# Designing a minibinder for tubulin-specific chaperone A

The target is tubulin-specific chaperone A from leotiomyceta: MPSPSPLVIATGAVNRLLKEEASYHKELLAQEAEAKAQEEKIKSGQDDEDGNATYILKQHKMVVEQTRAVFKPLRDRINQAVEKLEDLVASEEKTGNASAEELANAKAALEKAKTEEI

The starting minibinder is: SKEEIKKIIKKTLKEIIKAKSKEEFDKLVKILEILPKKHIVPGYVGLRAEFIKEAYKDGDAEQYIKDLL

Co-folded model of the target and the binder:
């Protein structure tokens, strides 16, 4: 098989980073749900005044903050990968040398990246 | 300590870039998998062995790791 072209590599990078972002959003939702459940336990009095229950909540909140810290640098990486892919697509359209399949895959990745979180 | 973990991660990532075989790559990635997972280390936020493995399959591991460094 021939070595992957820069266009194919850049397409994969965008798709992979978007998958990473989706994975972290899923983790964040689960972590936020666990923290909320622990807060509701404390409100119901099941573990009130117990330093253990407050300590556990603090740990849940720390995990949430750790995951939230991922998104800014990850979005920066996604933006960089998108710019690189946009440049490659423009170059290939000018020369007309890219395969139709490779160009279609690259454009699909760019469209997915333009669909931000909703 | 966080500084020791950061040095280990940086060294391991550089060695992964230089890996010449799948066996060497897997051994080095394993080192990352066993590090404490709960700690955010400045400069390596978002580091996951599974994403490095996916980049390797795509032929993009070198650039992906350089972006982390």
């Amino acid at each position: 098989m021939p070595s992957p072209s820069p266009l194919v590599i850049a397409t994969g990078a965008v798709n992979r980073l978007l998958k990473e972002e989706a994975s972290y959003h899923k983790e964040l939702l689960a972590q936020e749900a666990e923290a909320k459940a622990q807060e509701e336990k404390i409100k119901s009095g099941q573990d009130d005044e117990d330093g253990n229950a407050t300590y556990i909540l603090k740990q849940h909140k720390m995990v949430v903050e750790q995951t939230r810290a991922v998104f800014k640098p990850l979005r920066d990486r996604i933006n960089q990968a998108v710019e690189k892919l946009e440049d490659l697509v423009a170059s290939e359209e000018k020369t007309g040398n890219a395969s139709a399949e490779e160009l279609a895959n690259a454009k699909a990745a760019l469209e997915k990246a333009k669909t931000e979180e909703i | 300590s966080k500084e020791e973990i950061k040095k280990i991660i940086k060294k391991t990532l550089k060695e992964i870039i230089k890996a010449k075989s799948k066996e060497e790559f897997d051994k080095l990635v394993k080192i990352l998998e066993i590090l404490p997972k709960k700690h955010i280390v400045p400069g390596y936020v978002g580091l996951r062995a599974e994403f490095i493995k996916e980049a390797y399959k795509d032929g993009d591991a070198e650039q992906y790791i350089k972006d982390l460094l």

All structures and binding outcomes here are computed predictions, not measurements.

## Helix 3 and its flanking loops

Round 1 tests E54N in binder helix 3. The starting design has no reliably modelled position on the target, so E54 has no defined partner. The change is predicted to help binding, and the variant becomes the baseline, the best design so far. N54 only grazes target R16. So light a contact does not explain the gain, particularly as it removes a negative charge near an arginine.

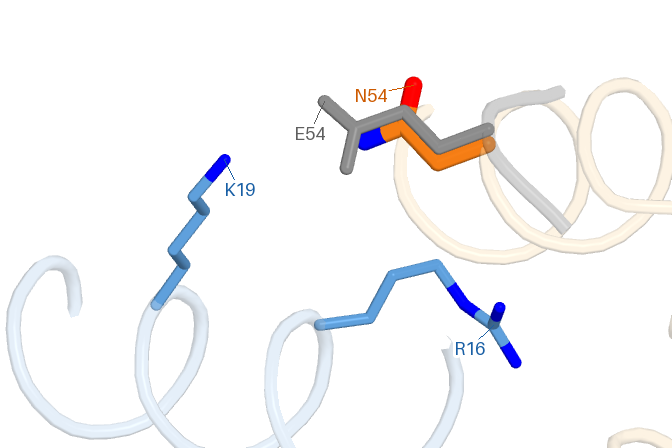
E54N near target R16 and K19, with the old side chain in gray, the new in orange and target residues in blue. Throughout, dashed lines are the polar contacts of just the one model drawn; some don't hold up in repeat predictions, and the text doesn't count them.

Round 2 tries I40P+G59P in two binder loops, where I40 brushes target Q66 and G59 brushes target I9. The predicted association deteriorates sharply, and the baseline stays. The variant has no dependable docking. Proline restricts the backbone, and one or both loops may be unable to accommodate that in this design.

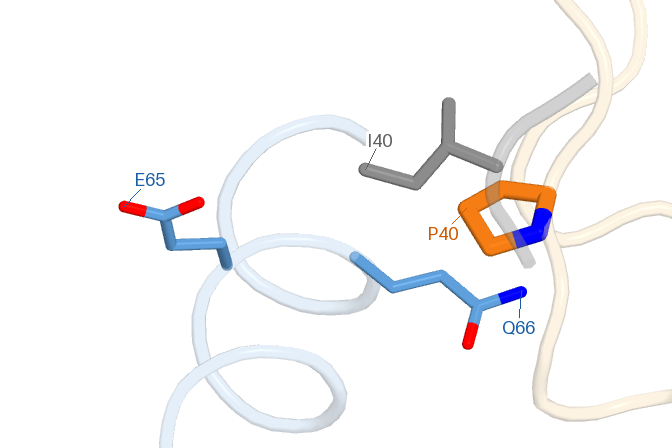
I40P near target E65 and Q66, overlaid on the baseline complex.

Round 3 combines I40R+L68F. I40 lies lightly against target Q66, and L68, in binder helix 4, against target R77. This variant is predicted to bind far less avidly than the baseline and is dropped. It cannot be placed with confidence, and the slender original contacts do not reveal which mutation is responsible.

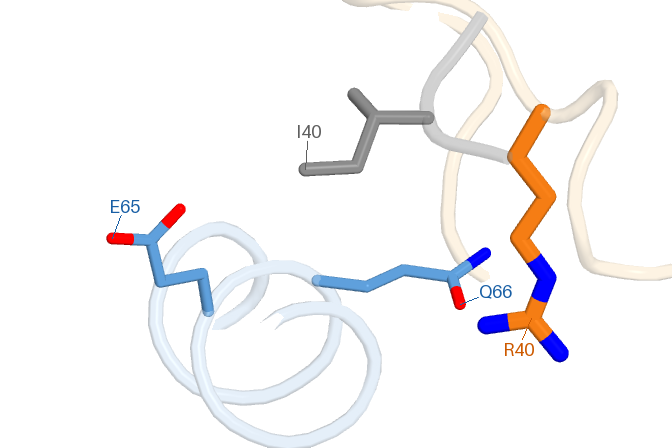
I40R near target E65 and Q66, overlaid on the baseline complex.

## The contacts around target R16 and Y24

Round 4 introduces K37D+D60E. K37, in binder helix 2, has no stable partner, while the loop residue D60 rests on target I9 and forms a salt bridge with target R16. We see much looser predicted binding and keep the baseline. No clear complex emerges. Glutamate preserves the charge but reaches one carbon further, which may misalign the bridge, although the charge reversal at 37 could also be responsible.

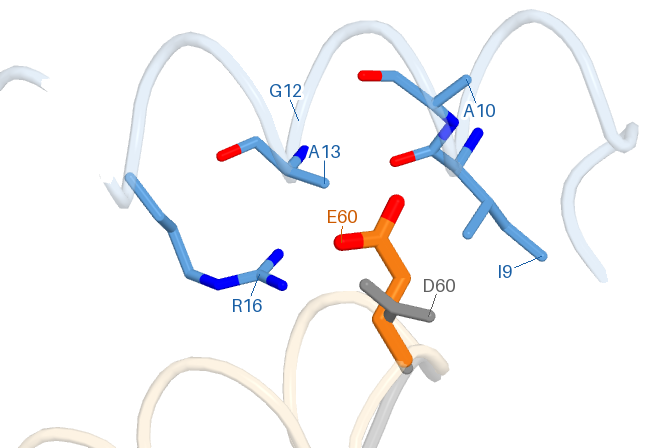
D60E near target I9, A13 and R16, overlaid on the baseline complex.

Round 5 tests F51I+D58R. F51, in helix 3, lies against target E20 and Y24, and the loop residue D58 both contacts and salt-bridges target R16. Modelling suggests a large loss of affinity, so neither mutation is kept. The binder's placement becomes uncertain. Plausibly, R58 repels the arginine that aspartate attracted, while isoleucine covers less surface than the phenyl ring.

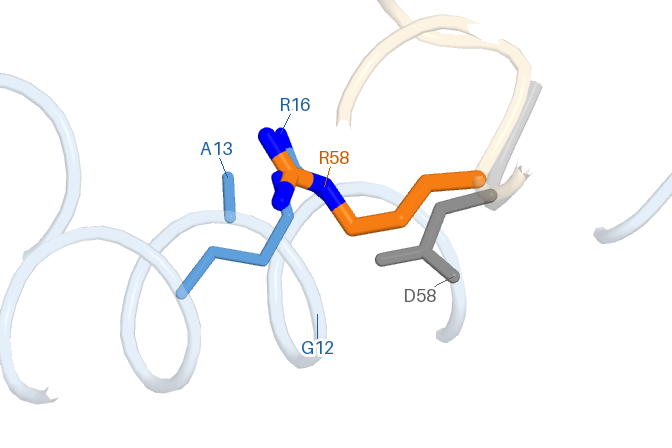
D58R near target A13 and R16, overlaid on the baseline complex.

Round 6 makes R48Q+F51I, both in helix 3. R48 forms a salt bridge with target E27, and F51 sits against target E20 and Y24. Predicted binding is far worse, with no settled docking, and the baseline stands. The pair removes a charge and an aromatic ring together, so their costs cannot be separated, though F51I is common to this loss and the previous one.

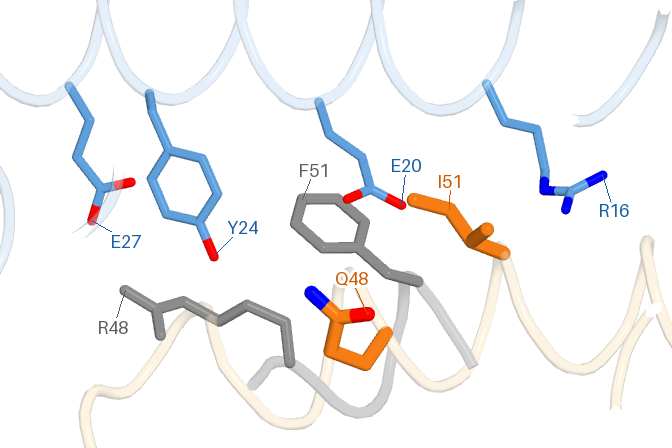
R48Q+F51I near target E20, Y24 and E27, overlaid on the baseline complex.

## The two loops and their neighbours

Round 7 tests V45S in the loop before helix 3, where valine leans on target V70. The change is predicted to help binding and is carried forward. S45 now sits against target Q66 and hydrogen-bonds to its backbone. A small hydroxyl-bearing side chain appears to suit this spot, supplying a directional bond that valine's side chain cannot make.

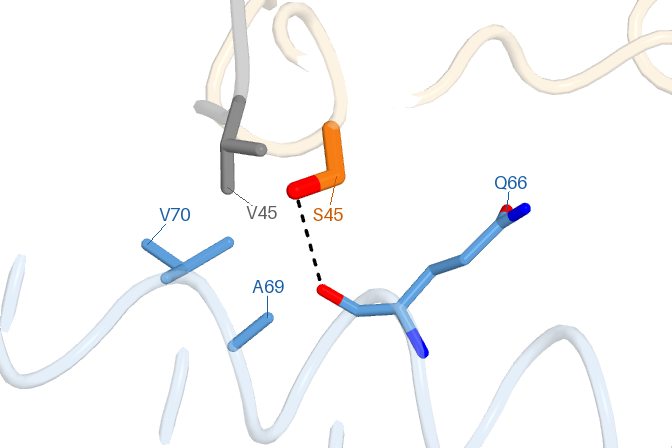
V45S near target Q66, A69 and V70.

Round 8 tries F51I+D67R. F51 now spans target E20, S23 and Y24, while D67, in helix 4, just reaches target R77. The modelled association deteriorates severely, and the baseline is retained. The variant finds no reliable fit. R67 may repel target R77, but F51I has now accompanied large losses with three different partners, which points toward a need for the ring.

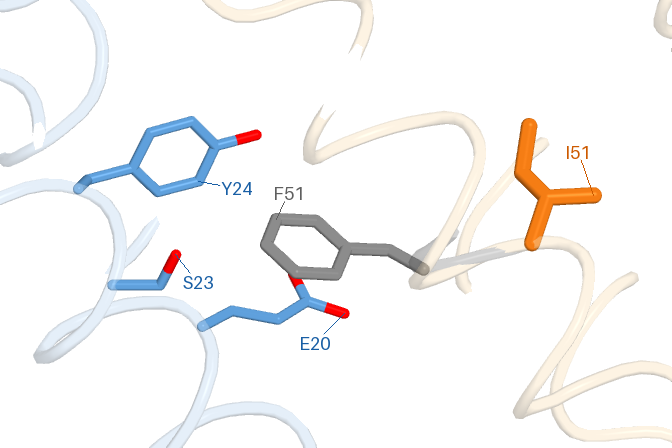
F51I near target E20, S23 and Y24, overlaid on the baseline complex.

Round 9 tests G59P alone, at the loop glycine that skims target I9. The variant is expected to bind much less avidly than the baseline and is set aside. Its position on the target is unresolved. This mutation is sufficient for the loss in the present background, perhaps because the loop, as currently docked, needs glycine's flexibility.

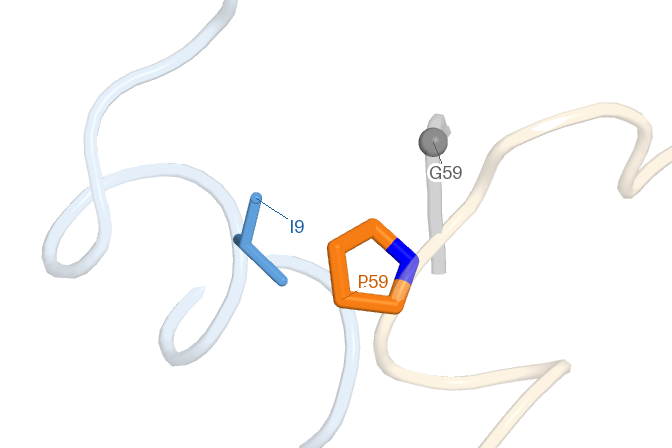
G59P near target I9, overlaid on the baseline complex.

Round 10 introduces I40P+G46P. I40 now rests on target Q66 and bonds to it through its backbone, and G46, at the start of helix 3, makes a backbone hydrogen bond to target Y24. We see much tighter predicted binding, and both prolines join the baseline.

P40 lies against target M62, V63 and Q66, while P46 only grazes Q66. Binder P36, G43 and Y44 all gain backbone hydrogen bonds to that glutamine. In exchange, S45 gives up its contacts with target Q66, and R48 stops resting on target Y24. Proline often suits the start of a helix, and together the two may hold the loop in a shape that wraps around the glutamine.

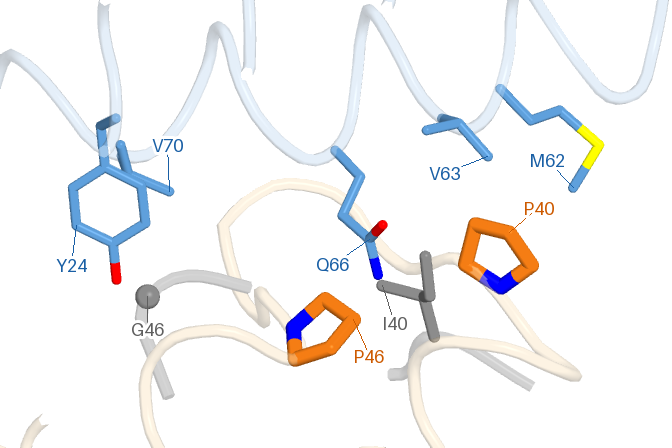
I40P+G46P near target Y24, M62, V63 and Q66.

Round 11 combines S45T+G59P. S45 now lies against target Y24, and G59 has no persistent contact. Modelling suggests a gain in affinity, and both mutations are kept.

T45 hydrogen-bonds to target Y24 and nestles against both Y24 and Q66. P59 meets target P4 and I9, although P40 loses touch with target V63. Threonine keeps the hydroxyl and adds a methyl group, while proline offers a nonpolar ring to a nonpolar patch. Either may contribute. The contrast with round 9 suggests that tolerance for P59 depends on how the rest of the binder is seated.

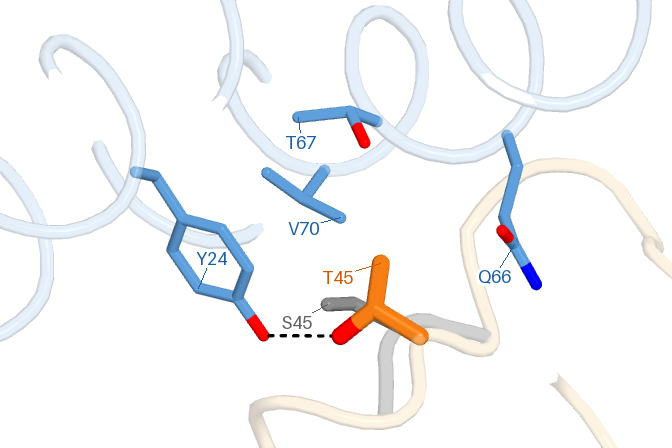
S45T near target Y24, Q66, T67 and V70.

Round 12 tests K38Y in helix 2, at a lysine with no lasting target contact. Predicted binding is far worse, and the baseline is unchanged. The variant has no well-defined bound position. Direct contacts do not explain this, though an effect on the nearby binder loop is possible.

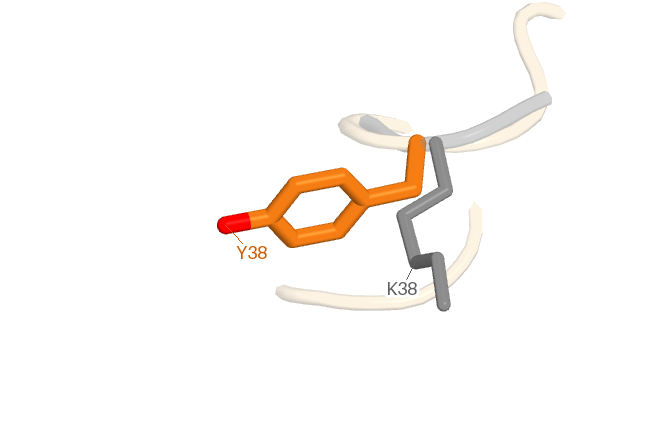
K38Y, with no target residue close enough to be drawn.

## The face of helix 3

Round 13 makes T45S+R48L. T45 hydrogen-bonds to target Y24 and touches both Y24 and Q66, while R48 only brushes Y24. The change is predicted to hurt binding greatly and is discarded. No trustworthy docking remains. Serine served in earlier baselines, but the present arrangement may rely on threonine's methyl group; a contribution from L48 cannot be excluded.

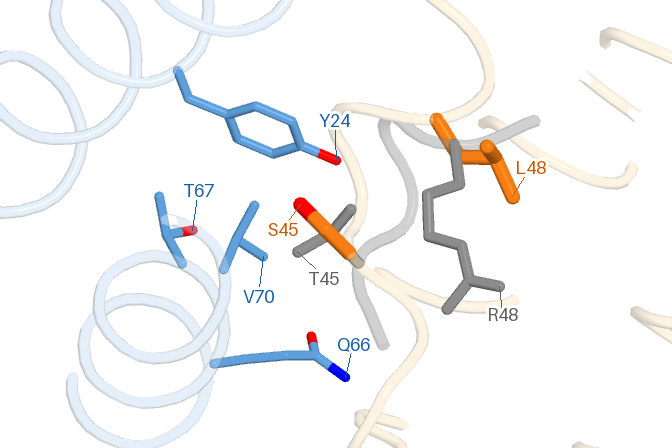
T45S+R48L near target Y24, Q66, T67 and V70.

Round 14 tries R48Q+A61F. R48 skims target Y24, and A61, in helix 4, has no regular partner on the target. The predicted association improves, and this variant becomes the baseline. Q48 still only skims Y24, and F61 makes no consistent target contact, so the contacts leave the gain unexplained. R48 had already lost the salt bridge it made in round 6, which may have left it easier to replace.

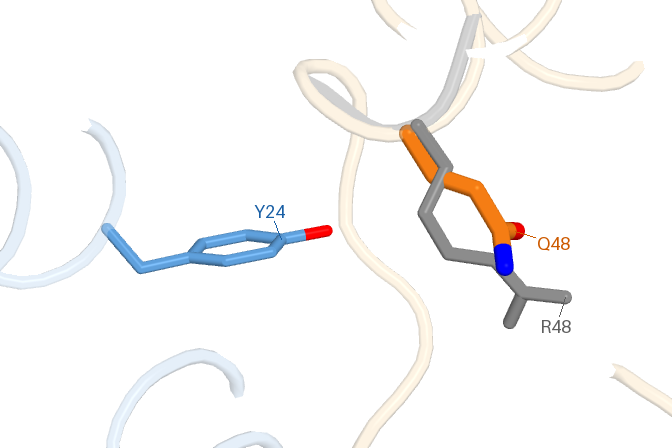
R48Q beside target Y24.

Round 15 tests T45L+A55Q. T45 sits between target Y24 and Q66, hydrogen-bonded to the tyrosine, and A55, in helix 3, just reaches target R16. The variant is predicted to bind far less avidly than the baseline and is not kept. Its docking is indeterminate. Leucine is bulkier than threonine and lacks the hydroxyl, so it may fit poorly, though the larger Q55 could also interfere.

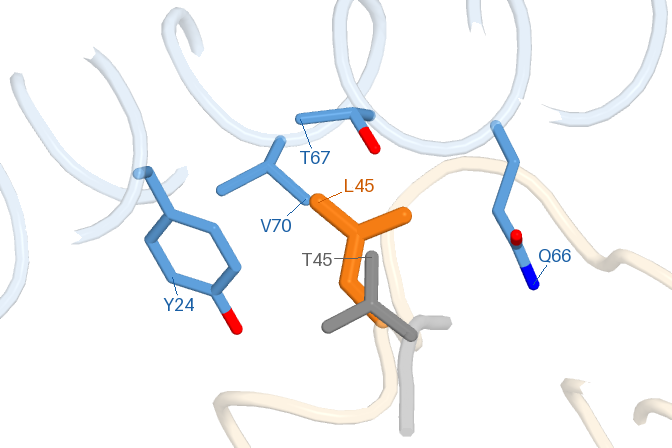
T45L near target Y24, Q66, T67 and V70, overlaid on the baseline complex.

Round 16 introduces F51Y+D60N. F51 covers target E20, S23 and Y24, and D60 touches target I9 while salt-bridging target R16. We see much looser predicted binding, and the baseline holds. The model no longer settles on a complex. Both substitutions look conservative, but asparagine gives up the charge for the bridge, and tyrosine adds a hydroxyl for which there may be no room.

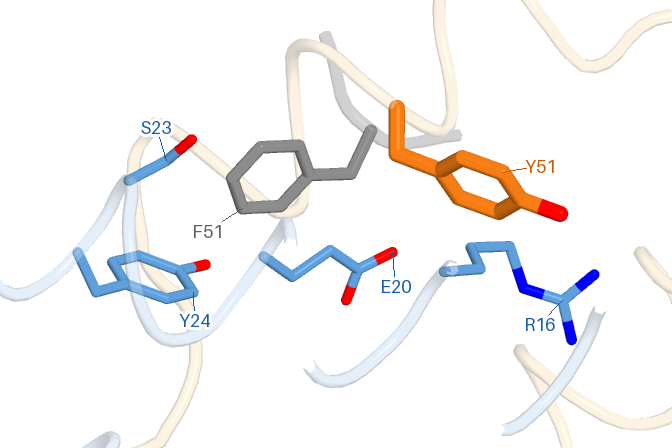
F51Y near target R16, E20, S23 and Y24, overlaid on the baseline complex.

Round 17 makes F51K alone, replacing the ring that lies across target E20, S23 and Y24. Modelling suggests a loss of affinity, so phenylalanine stays.

K51 still contacts target E20 and Y24, and it hydrogen-bonds to S23. Binder T45, however, loses both its bond and its packing with target Y24 and meets target T67 instead, while binder L47 loses target S23. The broad ring probably helps hold its neighbours in place in a way that a flexible lysine cannot.

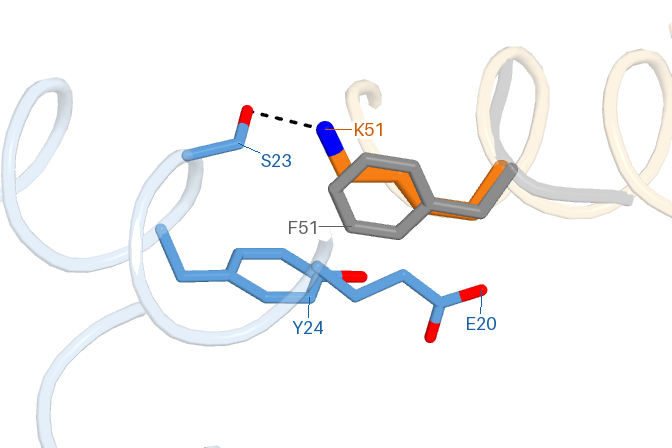
F51K near target E20, S23 and Y24.

Round 18 tests Q48L, where glutamine makes glancing contact with target Y24. Predicted binding is essentially unaffected, and the baseline keeps Q48. L48 touches the tyrosine just as lightly. Binder T45 loses its hydrogen bond to target Y24 but gains contact with T67, and binder L47 loses target S23. Position 48 thus seems fairly tolerant, which casts more suspicion on T45S in round 13, although the background differs.

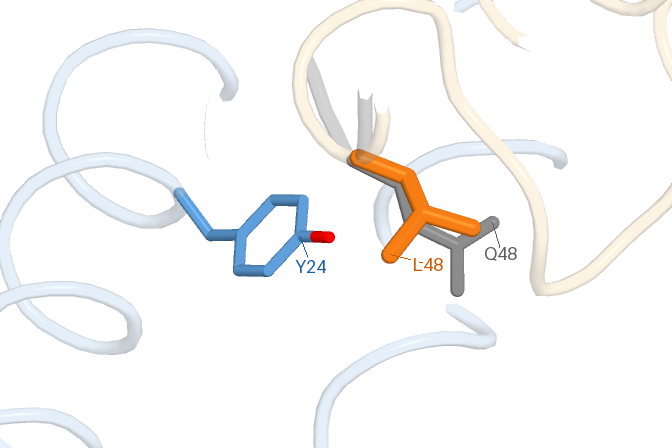
Q48L beside target Y24.

Round 19 combines L47Y+L68H. L47, in helix 3, lies across target S23, Y24 and E27, while L68, in helix 4, grazes target R77. The change is predicted to hurt binding and is not adopted. Y47 keeps contact with target Y24 and E27 and hydrogen-bonds to the glutamate, but no longer rests on S23. H68 settles against target R77. The new contacts may not repay the loss of leucine's fit at either site.

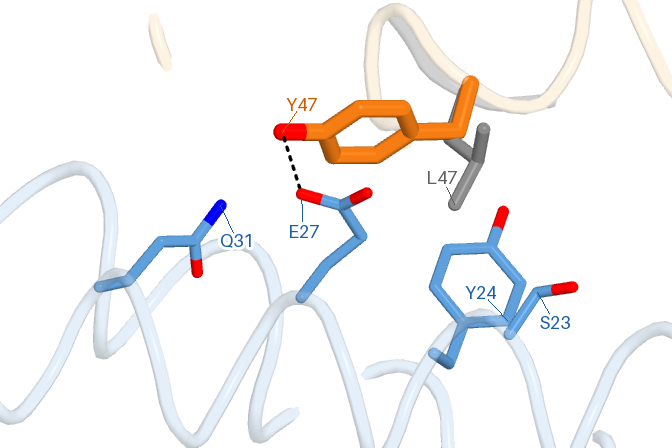
L47Y near target S23, Y24, E27 and Q31.

## The whole interface

The best design is the baseline from round 14: SKEEIKKIIKKTLKEIIKAKSKEEFDKLVKILEILPKKHPVPGYTPLQAEFIKNAYKDPDFEQYIKDLL

It differs from the start by I40P+V45T+G46P+R48Q+E54N+G59P+A61F. Its predicted binding is far better, and its interface is modelled with confidence.

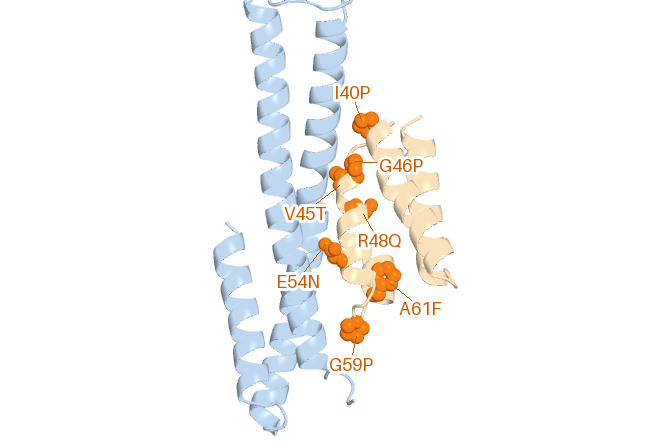
The final complex, with the target in pale blue, the binder in pale orange and side chains that differ from the start as orange spheres.

## What this target wants from a binder

Around target Q66, the predictions favor a proline-braced loop. Binder P36, G43 and Y44 supply backbone hydrogen bonds to the glutamine, and P40 rests on it and on target M62. Position 45 favors a small side chain with a hydroxyl, with threonine bridging target Y24 and Q66.

Along target E20, S23, Y24 and E27, they favor nonpolar cover from binder L47 and F51. Every variant replacing either residue fares worse, though only F51K is tested alone. Binder Y64, never mutated, lies against target R16 and E20 and hydrogen-bonds to E20.

At target R16, they favor the short, negatively charged side chains of binder D58 and D60. Between these, P59 meets target P4 and I9, but it is tolerated only in designs where the other loop has also been remodelled.

The predictions argue against removing or lengthening those aspartates, adding bulk at 45, or trading nonpolar cover for an extra hydrogen bond, although most of this evidence comes from paired mutations. They also caution against assuming that a residue without target contacts, such as binder K38, is free to change.